# A nanobody against a phosphatase-like domain from Oceanospirillales

The nanobody covers a patch of acidic and polar loops, with an adjoining helix, on the phosphatase-like domain of a beta-lactamase hydrolase-like protein from Oceanospirillales. All structures and outcomes here are model predictions, untested by experiment.

Target sequence: MQIHKLSDQLSVSPQIALDDISKLSALGFKSVICNRPDKESDDQPAMQDIEQAVIAAGLIWQHQPVVSGNINDQDVEDFAQLLAKLPQPVFAFCRTGTRCSILWALSQANKMSVDDILNTTANAGYNLNDQQARLESLAK

Starting nanobody: QVQLVESGGGLVQAGGSLRLSCAASGFASFDLDFYWYRQAPGKEREWVAAIDLGADITEYADSVKGRFTISRDNAKNTVYLQMNSLKPEDTAVYYCYVFGYESYWGQGTQVTVSA

Modelled complex:
């Protein structure tokens, strides 16, 4: 199980295995966001099974599917609202954690410098340099 | 318009190597997830490998780990699958695939591995 901390409020992860979901509560997480659409790949655990395991672990479940390559401004705003409302700390996952990291990065553009955002995601294992122009646009 | 075009298939003896290409065009953004799938005659399609172009993260099915390597050429909008130590059970039509609001499949390229 790989957990990549972006802030005190949010950690991101690749696709979590069903057997690992019960460990999230012991690690102190209160909420789970899934940014991966159901049935995105044939080897993907069924979303219903993941949801049931999260709820059984006593965690709040939120599914916000985001399509790779099509992260729009509404997706970013919706993700920011979830982070503000959900019990913290939040565990977010998709296939690799990249979509979750992009959503977080873009949501922080009005609060952090672009360099700090990109260094934070890079230190967590996500090279998001391709988002630099979009981040700079949002910071203005 | 989105298009995926595979190439590089062929006939090879067991233990040999092939490099497949998936050339992509028409995408608005190149932070995509690319997938390689394969389908042998009379069998269901199976996932082989994926690359997350947003952060260059790769994943592989257990049956191909250590033998197959996925990579990219950003200048050509092309994803590659290097297949080493090929086995007869790797014989299949190989497809590249992008998941989206509409799913996109290439036409496939045949890989045949003889004993």
């Amino acid at each position: 199980m790989q957990i990549h901390k972006l802030s005190d409020q949010l950690s991101v992860s690749p696709q979590i295995a069903l057997d690992d979901i019960s460990k999230l509560s012991a690690l102190g997480f209160k909420s789970v966001i899934c940014n991966r659409p159901d049935k995105e790949s044939d080897d993907q655990p069924a979303m219903q099974d993941i949801e049931q395991a999260v709820i059984a672990a006593g965690l709040i479940w939120q599914h916000q599917p985001v399509v790779s390559g099509n992260i729009n401004d509404q997706d970013v705003e919706d993700f920011a609202q979830l982070l503000a409302k959900l019990p913290q700390p939040v565990f977010a996952f998709c296939r690799t954690g990249t979509r979750c990291s992009i959503l977080w990065a873009l949501s922080q553009a009005n609060k952090m410098s672009v360099d700090d955002i990109l260094n934070t995601t890079a230190n967590a294992g996500y090279n998001l340099n391709d988002q630099q122009a979009r981040l700079e646009s949002l910071a203005k | 318009q989105v298009q995926l075009v595979e190439s590089g298939g062929g006939l090879v003896q067991a233990g040999g190597s092939l490099r497949l290409s998936c050339a992509a065009s028409g995408f608005a953004s190149f932070d995509l997830d690319f997938y390689w799938y394969r389908q042998a005659p009379g069998k269901e399609r199976e996932w082989v490998a994926a690359i997350d172009l947003g952060a260059d993260i790769t994943e592989y099915a257990d049956s191909v780990k250590g033998r197959f390597t996925i990579s990219r050429d950003n200048a050509k909008n092309t994803v590659y699958l290097q297949m080493n130590s090929l086995k007869p059970e790797d014989t299949a039509v190989y497809y590249c695939y992008v998941f989206g609001y509409e799913s996109y499949w290439g036409q496939g390229t045949q890989v045949t591995v003889s004993a």

Numbering is sequential along each chain, not an antibody scheme. Each round changes the working design, the best nanobody so far.

## Round 1: L32D, I51L, Y97R

L32 in CDR1 rests on target G69, while I51 in CDR2 and Y97 in CDR3 graze target R95 and E40, respectively. Predicted binding is reduced. The variant has no reliable placement; burying a charge at position 32 is one possible cost.

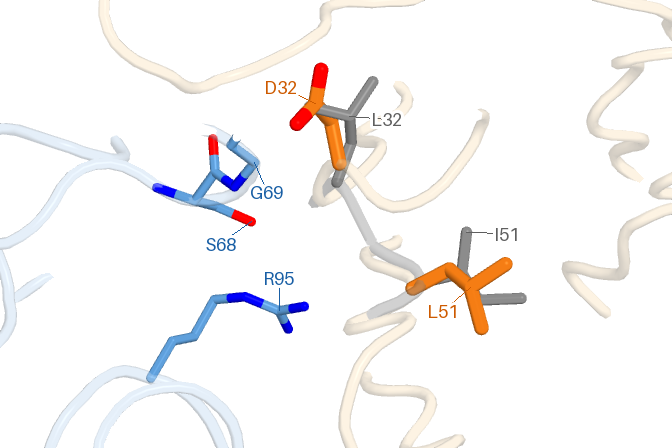
L32D and I51L, overlaid on the earlier pose, near target S68, G69 and R95, with old side chains gray, new ones orange and target residues blue. Dashes in these pictures mark polar contacts in a single prediction; only those that persist from model to model count as bonds in the text.

## Round 2: L32F, F99I

L32 meets target G69, and F99 in CDR3 lies against target P37 and E40. The result is inferior by the score, with an uncertain pose. Phenylalanine may crowd position 32, or isoleucine may lack the flat face that suits proline.

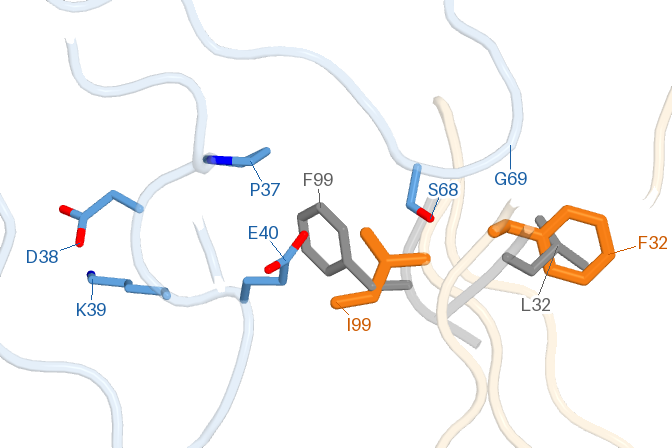
F99I and L32F near target P37, E40, S68 and G69.

## Round 3: Y35H, I51N, G54L

Y35 in CDR1 hydrogen-bonds to target E40 and R95. In CDR2, I51 brushes target R95, and G54 target T98, N127 and L128. Predicted binding is reduced, and no dependable pose emerges. Histidine may be too short to replace the tyrosine's bonds.

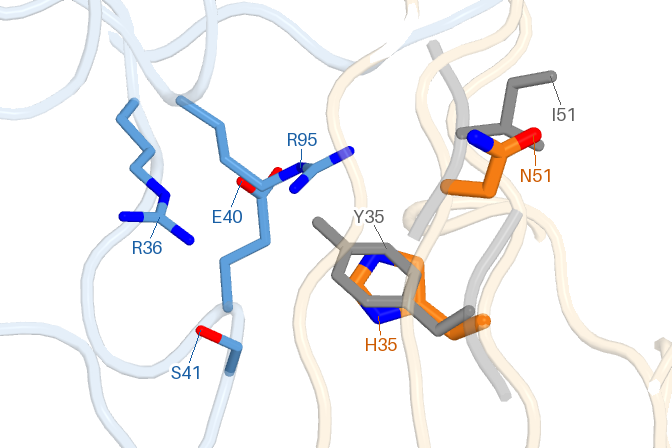
Y35H and I51N near target E40, S41 and R95.

## Round 4: A50Q, Y101W

A50 in CDR2 lightly contacts target R95, and Y101 in CDR3 leans on target V67. By the score, this pair is inferior. Its placement is unresolved, perhaps because either larger side chain lacks room.

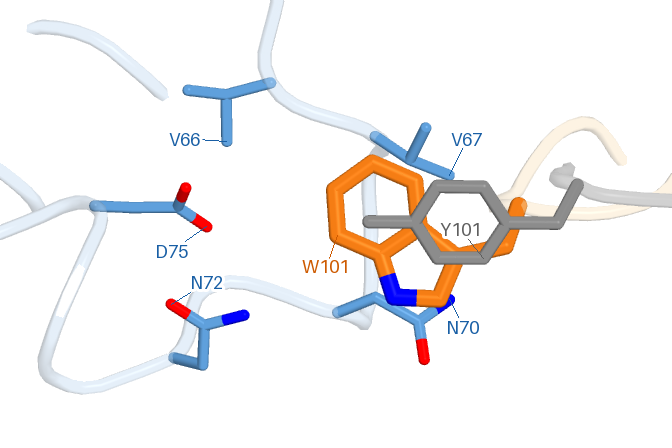
Y101W, overlaid on the earlier pose, near target V67 and N70.

## Round 5: L32V, G54V, A55T

L32 sits on target G69, G54 skims target T98, and A55 in CDR2 meets target T98 and Y126. Predicted binding is improved, and this becomes the working design.

V32 only brushes target S68 and G69. V54 now packs against target T98, while T55 hydrogen-bonds to it and keeps the Y126 contact. Small branched side chains seem to fit this helix, though no change is tested alone.

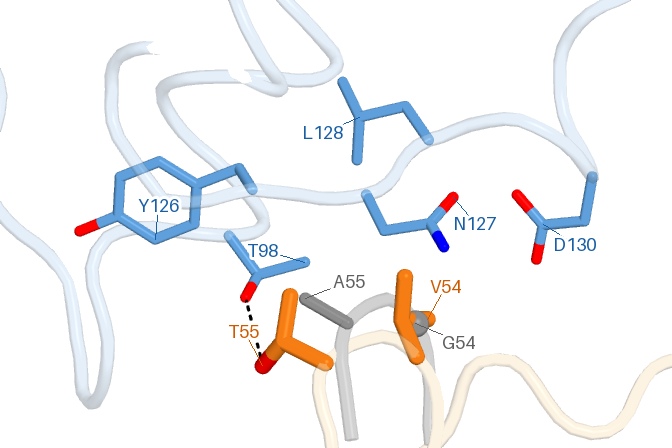
A55T and G54V near target T98, Y126 and L128.

## Round 6: Y35M, D52Y

Y35 hydrogen-bonds to target E40, and D52 in CDR2 to target T96 and T98. Predicted binding is greatly reduced, with no trustworthy pose. Methionine has no hydroxyl and tyrosine is much bulkier than aspartate, so both sets of bonds are probably disrupted.

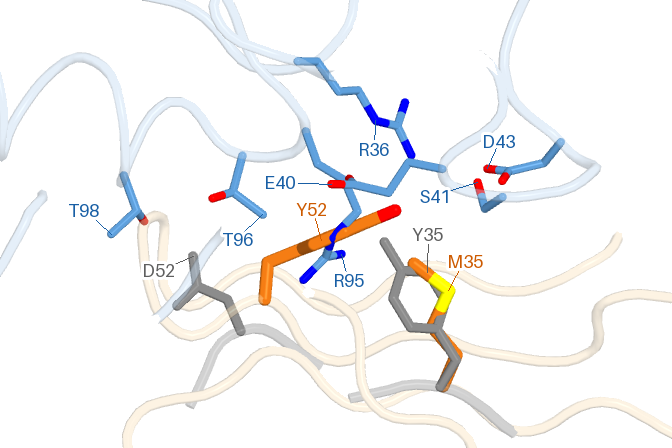
D52Y and Y35M, overlaid on the earlier pose, near target E40, R95, T96 and T98.

## Round 7: L53G, F99Y

L53 in CDR2 has no lasting target contact, and F99 covers target P37 and E40. The variant is far superior by the score and becomes the working design.

Y99 keeps the same partners, G53 grazes target D130, and binder Y35 regains a hydrogen bond to target R95. Glycine might let CDR2 settle, but these modest shifts do not explain so large a gain.

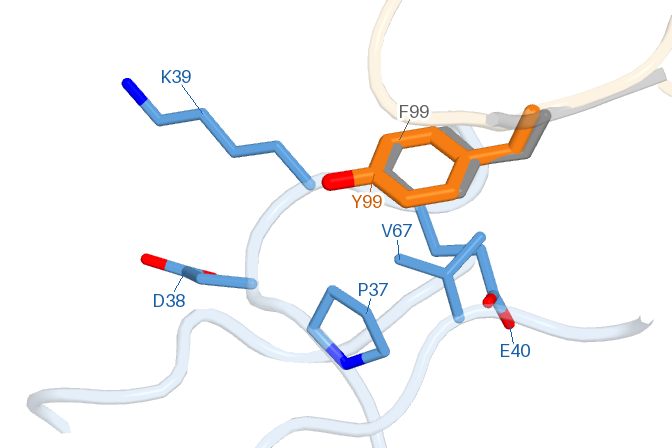
F99Y near target P37, K39 and E40.

## Round 8: D31N, T55Y

D31 in CDR1 skims target S68, G69 and Q131; T55 hydrogen-bonds to target T98 and contacts Y126. Predicted binding is sharply reduced. The pose becomes uncertain, possibly because tyrosine overfills the threonine's space, though the lost charge may also matter.

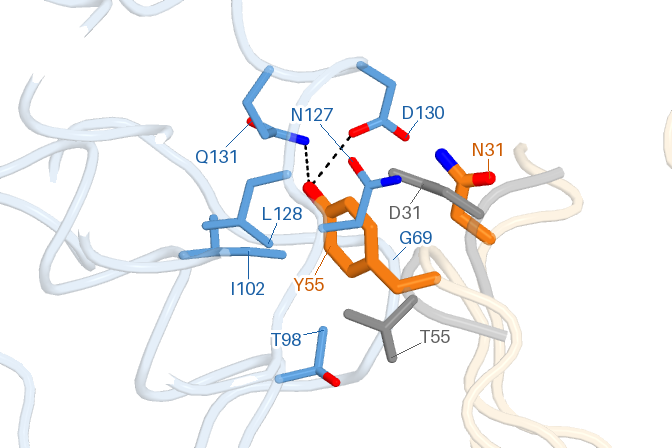
T55Y and D31N near target G69, T98 and Q131.

## Round 9: Y101G, S103R

Y101 lies against target V67 and N70, while S103 in CDR3 has no steady partner. This pair is superior by the score, and both changes carry forward.

R103 forms a salt bridge with target D42 and hydrogen-bonds to the backbone of target K39. G101 only grazes target V67, and binder V32 settles against target S68. A positive charge on this acidic loop plausibly helps, although the glycine may contribute.

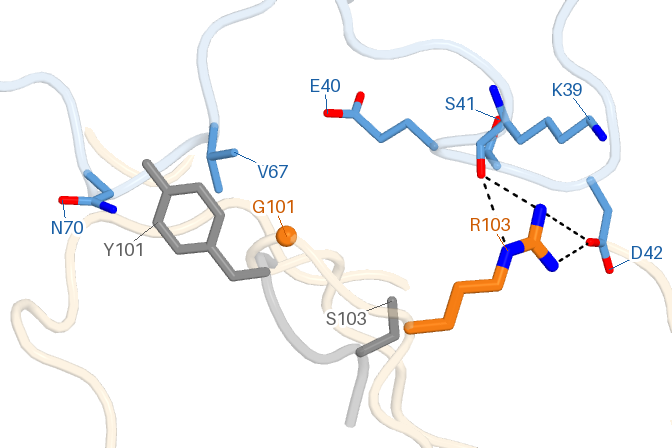
S103R and Y101G near target K39, D42, V67 and N70.

## Round 10: D33L, Y97P, Y99G

D33 in CDR1 forms salt bridges with target R95 and R99 and hydrogen-bonds to target S68. Y97 bonds to the backbone of target E40, and Y99 covers target P37 and E40. The variant is far inferior by the score and cannot be placed reliably. It gives up charge pairing, hydrogen bonding and ring packing together, so the cause is unclear.

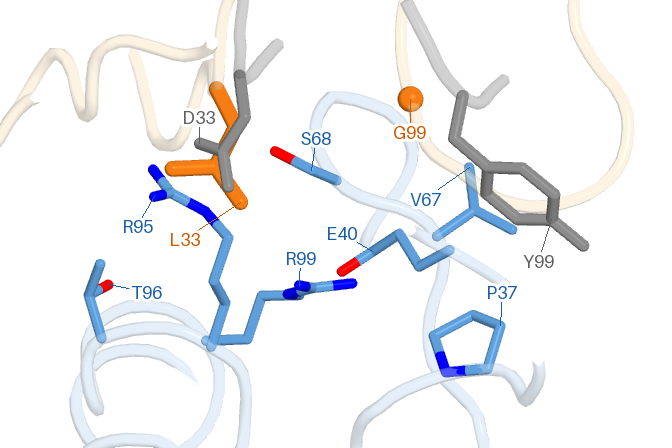
D33L and Y99G near target P37, E40, S68, R95 and R99.

## Round 11: D52Q, V54K, I57R

D52 pairs with target R95 and bonds to T96 and T98. V54 contacts target T98 and I102, and I57 in CDR2 contacts target T96 and Y126. Predicted binding is greatly reduced, leaving no credible pose. Removing an acid and adding long cations near target R95 likely upsets both charge and fit.

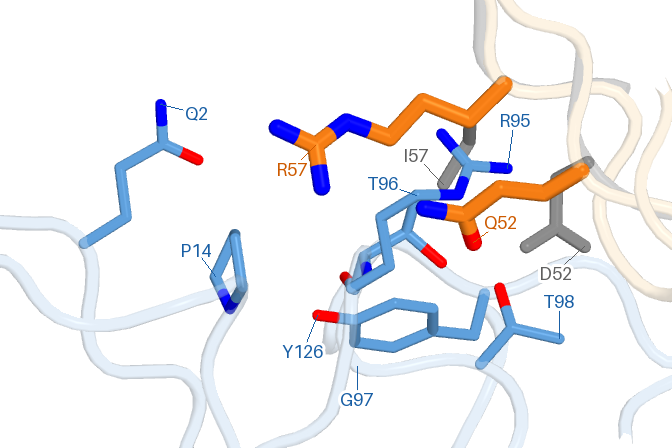
D52Q and I57R, overlaid on the earlier pose, near target R95, T96, T98 and Y126.

## Round 12: Y35N, G100K

Y35 hydrogen-bonds to target E40 and R95 and rests on S41; G100 in CDR3 brushes target V67. Predicted binding is reduced.

N35 makes no steady contact, presumably for lack of reach. K100 bonds to the backbone of target G69, but binder V32 and D33 lose their packing on target S68, and D33 its backbone bond there.

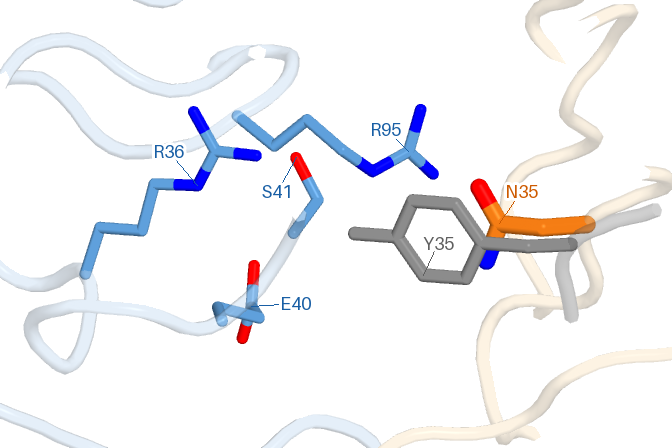
Y35N near target E40, S41 and R95.

## Round 13: D52S, Y99E

D52 engages target R95, T96 and T98, and Y99 lies on target P37 and E40. By the score, the variant is far inferior, and its pose is uncertain. Serine cannot form the salt bridge, and glutamate may be repelled by the acidic loop.

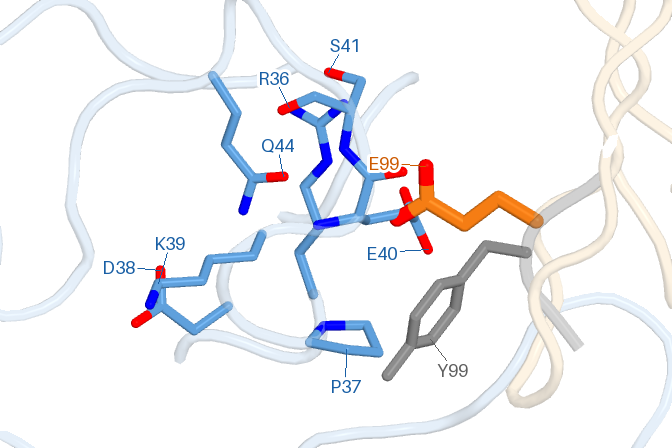
Y99E, overlaid on the earlier pose, near target P37, D38 and E40.

## Round 14: T55L, I57Y

T55 bonds to target T98 and touches Y126; I57 contacts target T96 and Y126. Predicted binding is greatly reduced.

L55 keeps only target Y126, and Y57 only target T96. Binder D52 loses packing on target T98, V54 leaves target I102, and D33 approaches the like charge of target E40. The larger side chains probably push CDR2 off the helix.

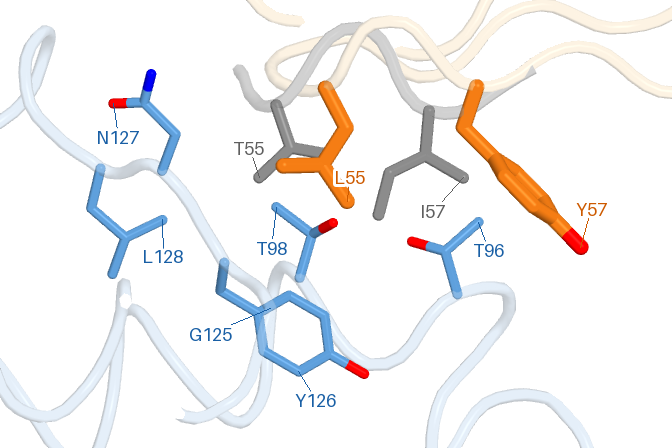
T55L and I57Y near target T96, T98 and Y126.

## Round 15: Y97T, R103K

Y97 and R103 bond to the target backbone at E40 and K39, respectively, and R103 pairs with target D42. The result is inferior by the score.

K103 keeps the salt bridge, but both backbone bonds disappear. Binder R45 also loses its salt bridge to target D42, and D33 its packing on target R95. Charge alone seems insufficient to hold this loop.

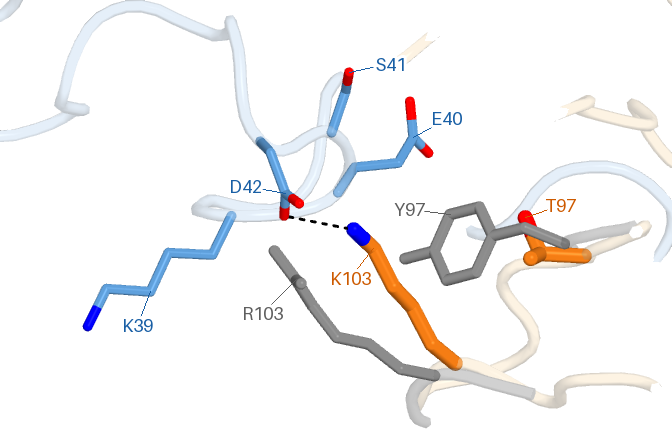
R103K and Y97T near target K39, E40 and D42.

## Round 16: D56G, G100Y

D56 in CDR2 has no steady target contact, and G100 grazes target V67. Predicted binding is essentially unchanged, so the working design stays. G56 remains free of the target, while Y100 packs against target G69 and N70 with no evident net benefit.

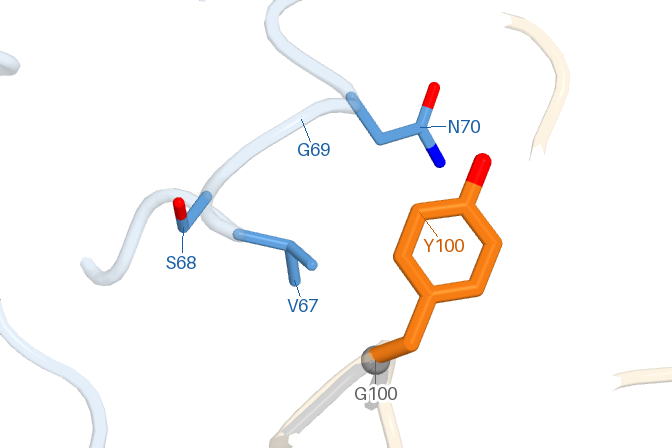
G100Y near target V67, G69 and N70.

## The final design and what the target favors

The best design comes from round 9 and carries L32V, L53G, G54V, A55T, F99Y, Y101G and S103R. It is far superior to the start by the score, and its interface is predicted with confidence.

Final nanobody: QVQLVESGGGLVQAGGSLRLSCAASGFASFDVDFYWYRQAPGKEREWVAAIDGVTDITEYADSVKGRFTISRDNAKNTVYLQMNSLKPEDTAVYYCYVYGGERYWGQGTQVTVSA

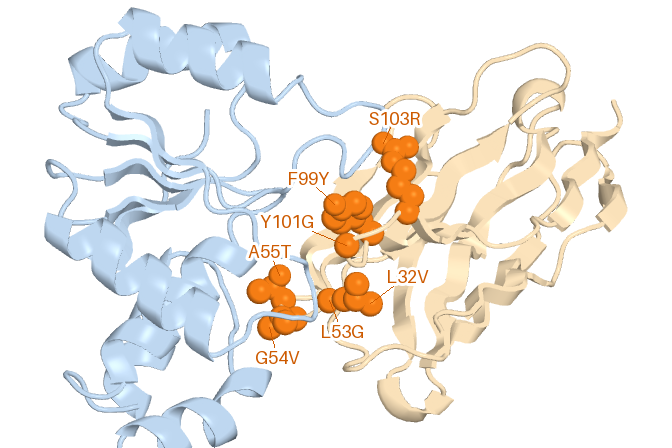
The final complex, with the target pale blue, the binder pale orange and changed side chains as orange spheres.

The predictions favor acids at binder positions 33, 52 and 59 around target R95, with D33 also reaching target R99 and S68. Binder Y35 links target R95 to E40.

Along the acidic loop, they favor an aromatic ring at binder position 99 against target P37, and Y97 and R103 bonding to the target backbone. Framework Y37, R45 and W47 add contacts with target D42 and D43.

Around target T96, T98, I102 and Y126, compact branched side chains fare best: binder V54, the hydrogen-bonding T55, and I57. Binder V32 suits target S68.

The predictions argue against enlarging these compact residues, removing the acids at 33 or 52, shortening Y35 or Y97, or losing the ring at 99. Because changes came in groups, these single-position preferences remain inferences.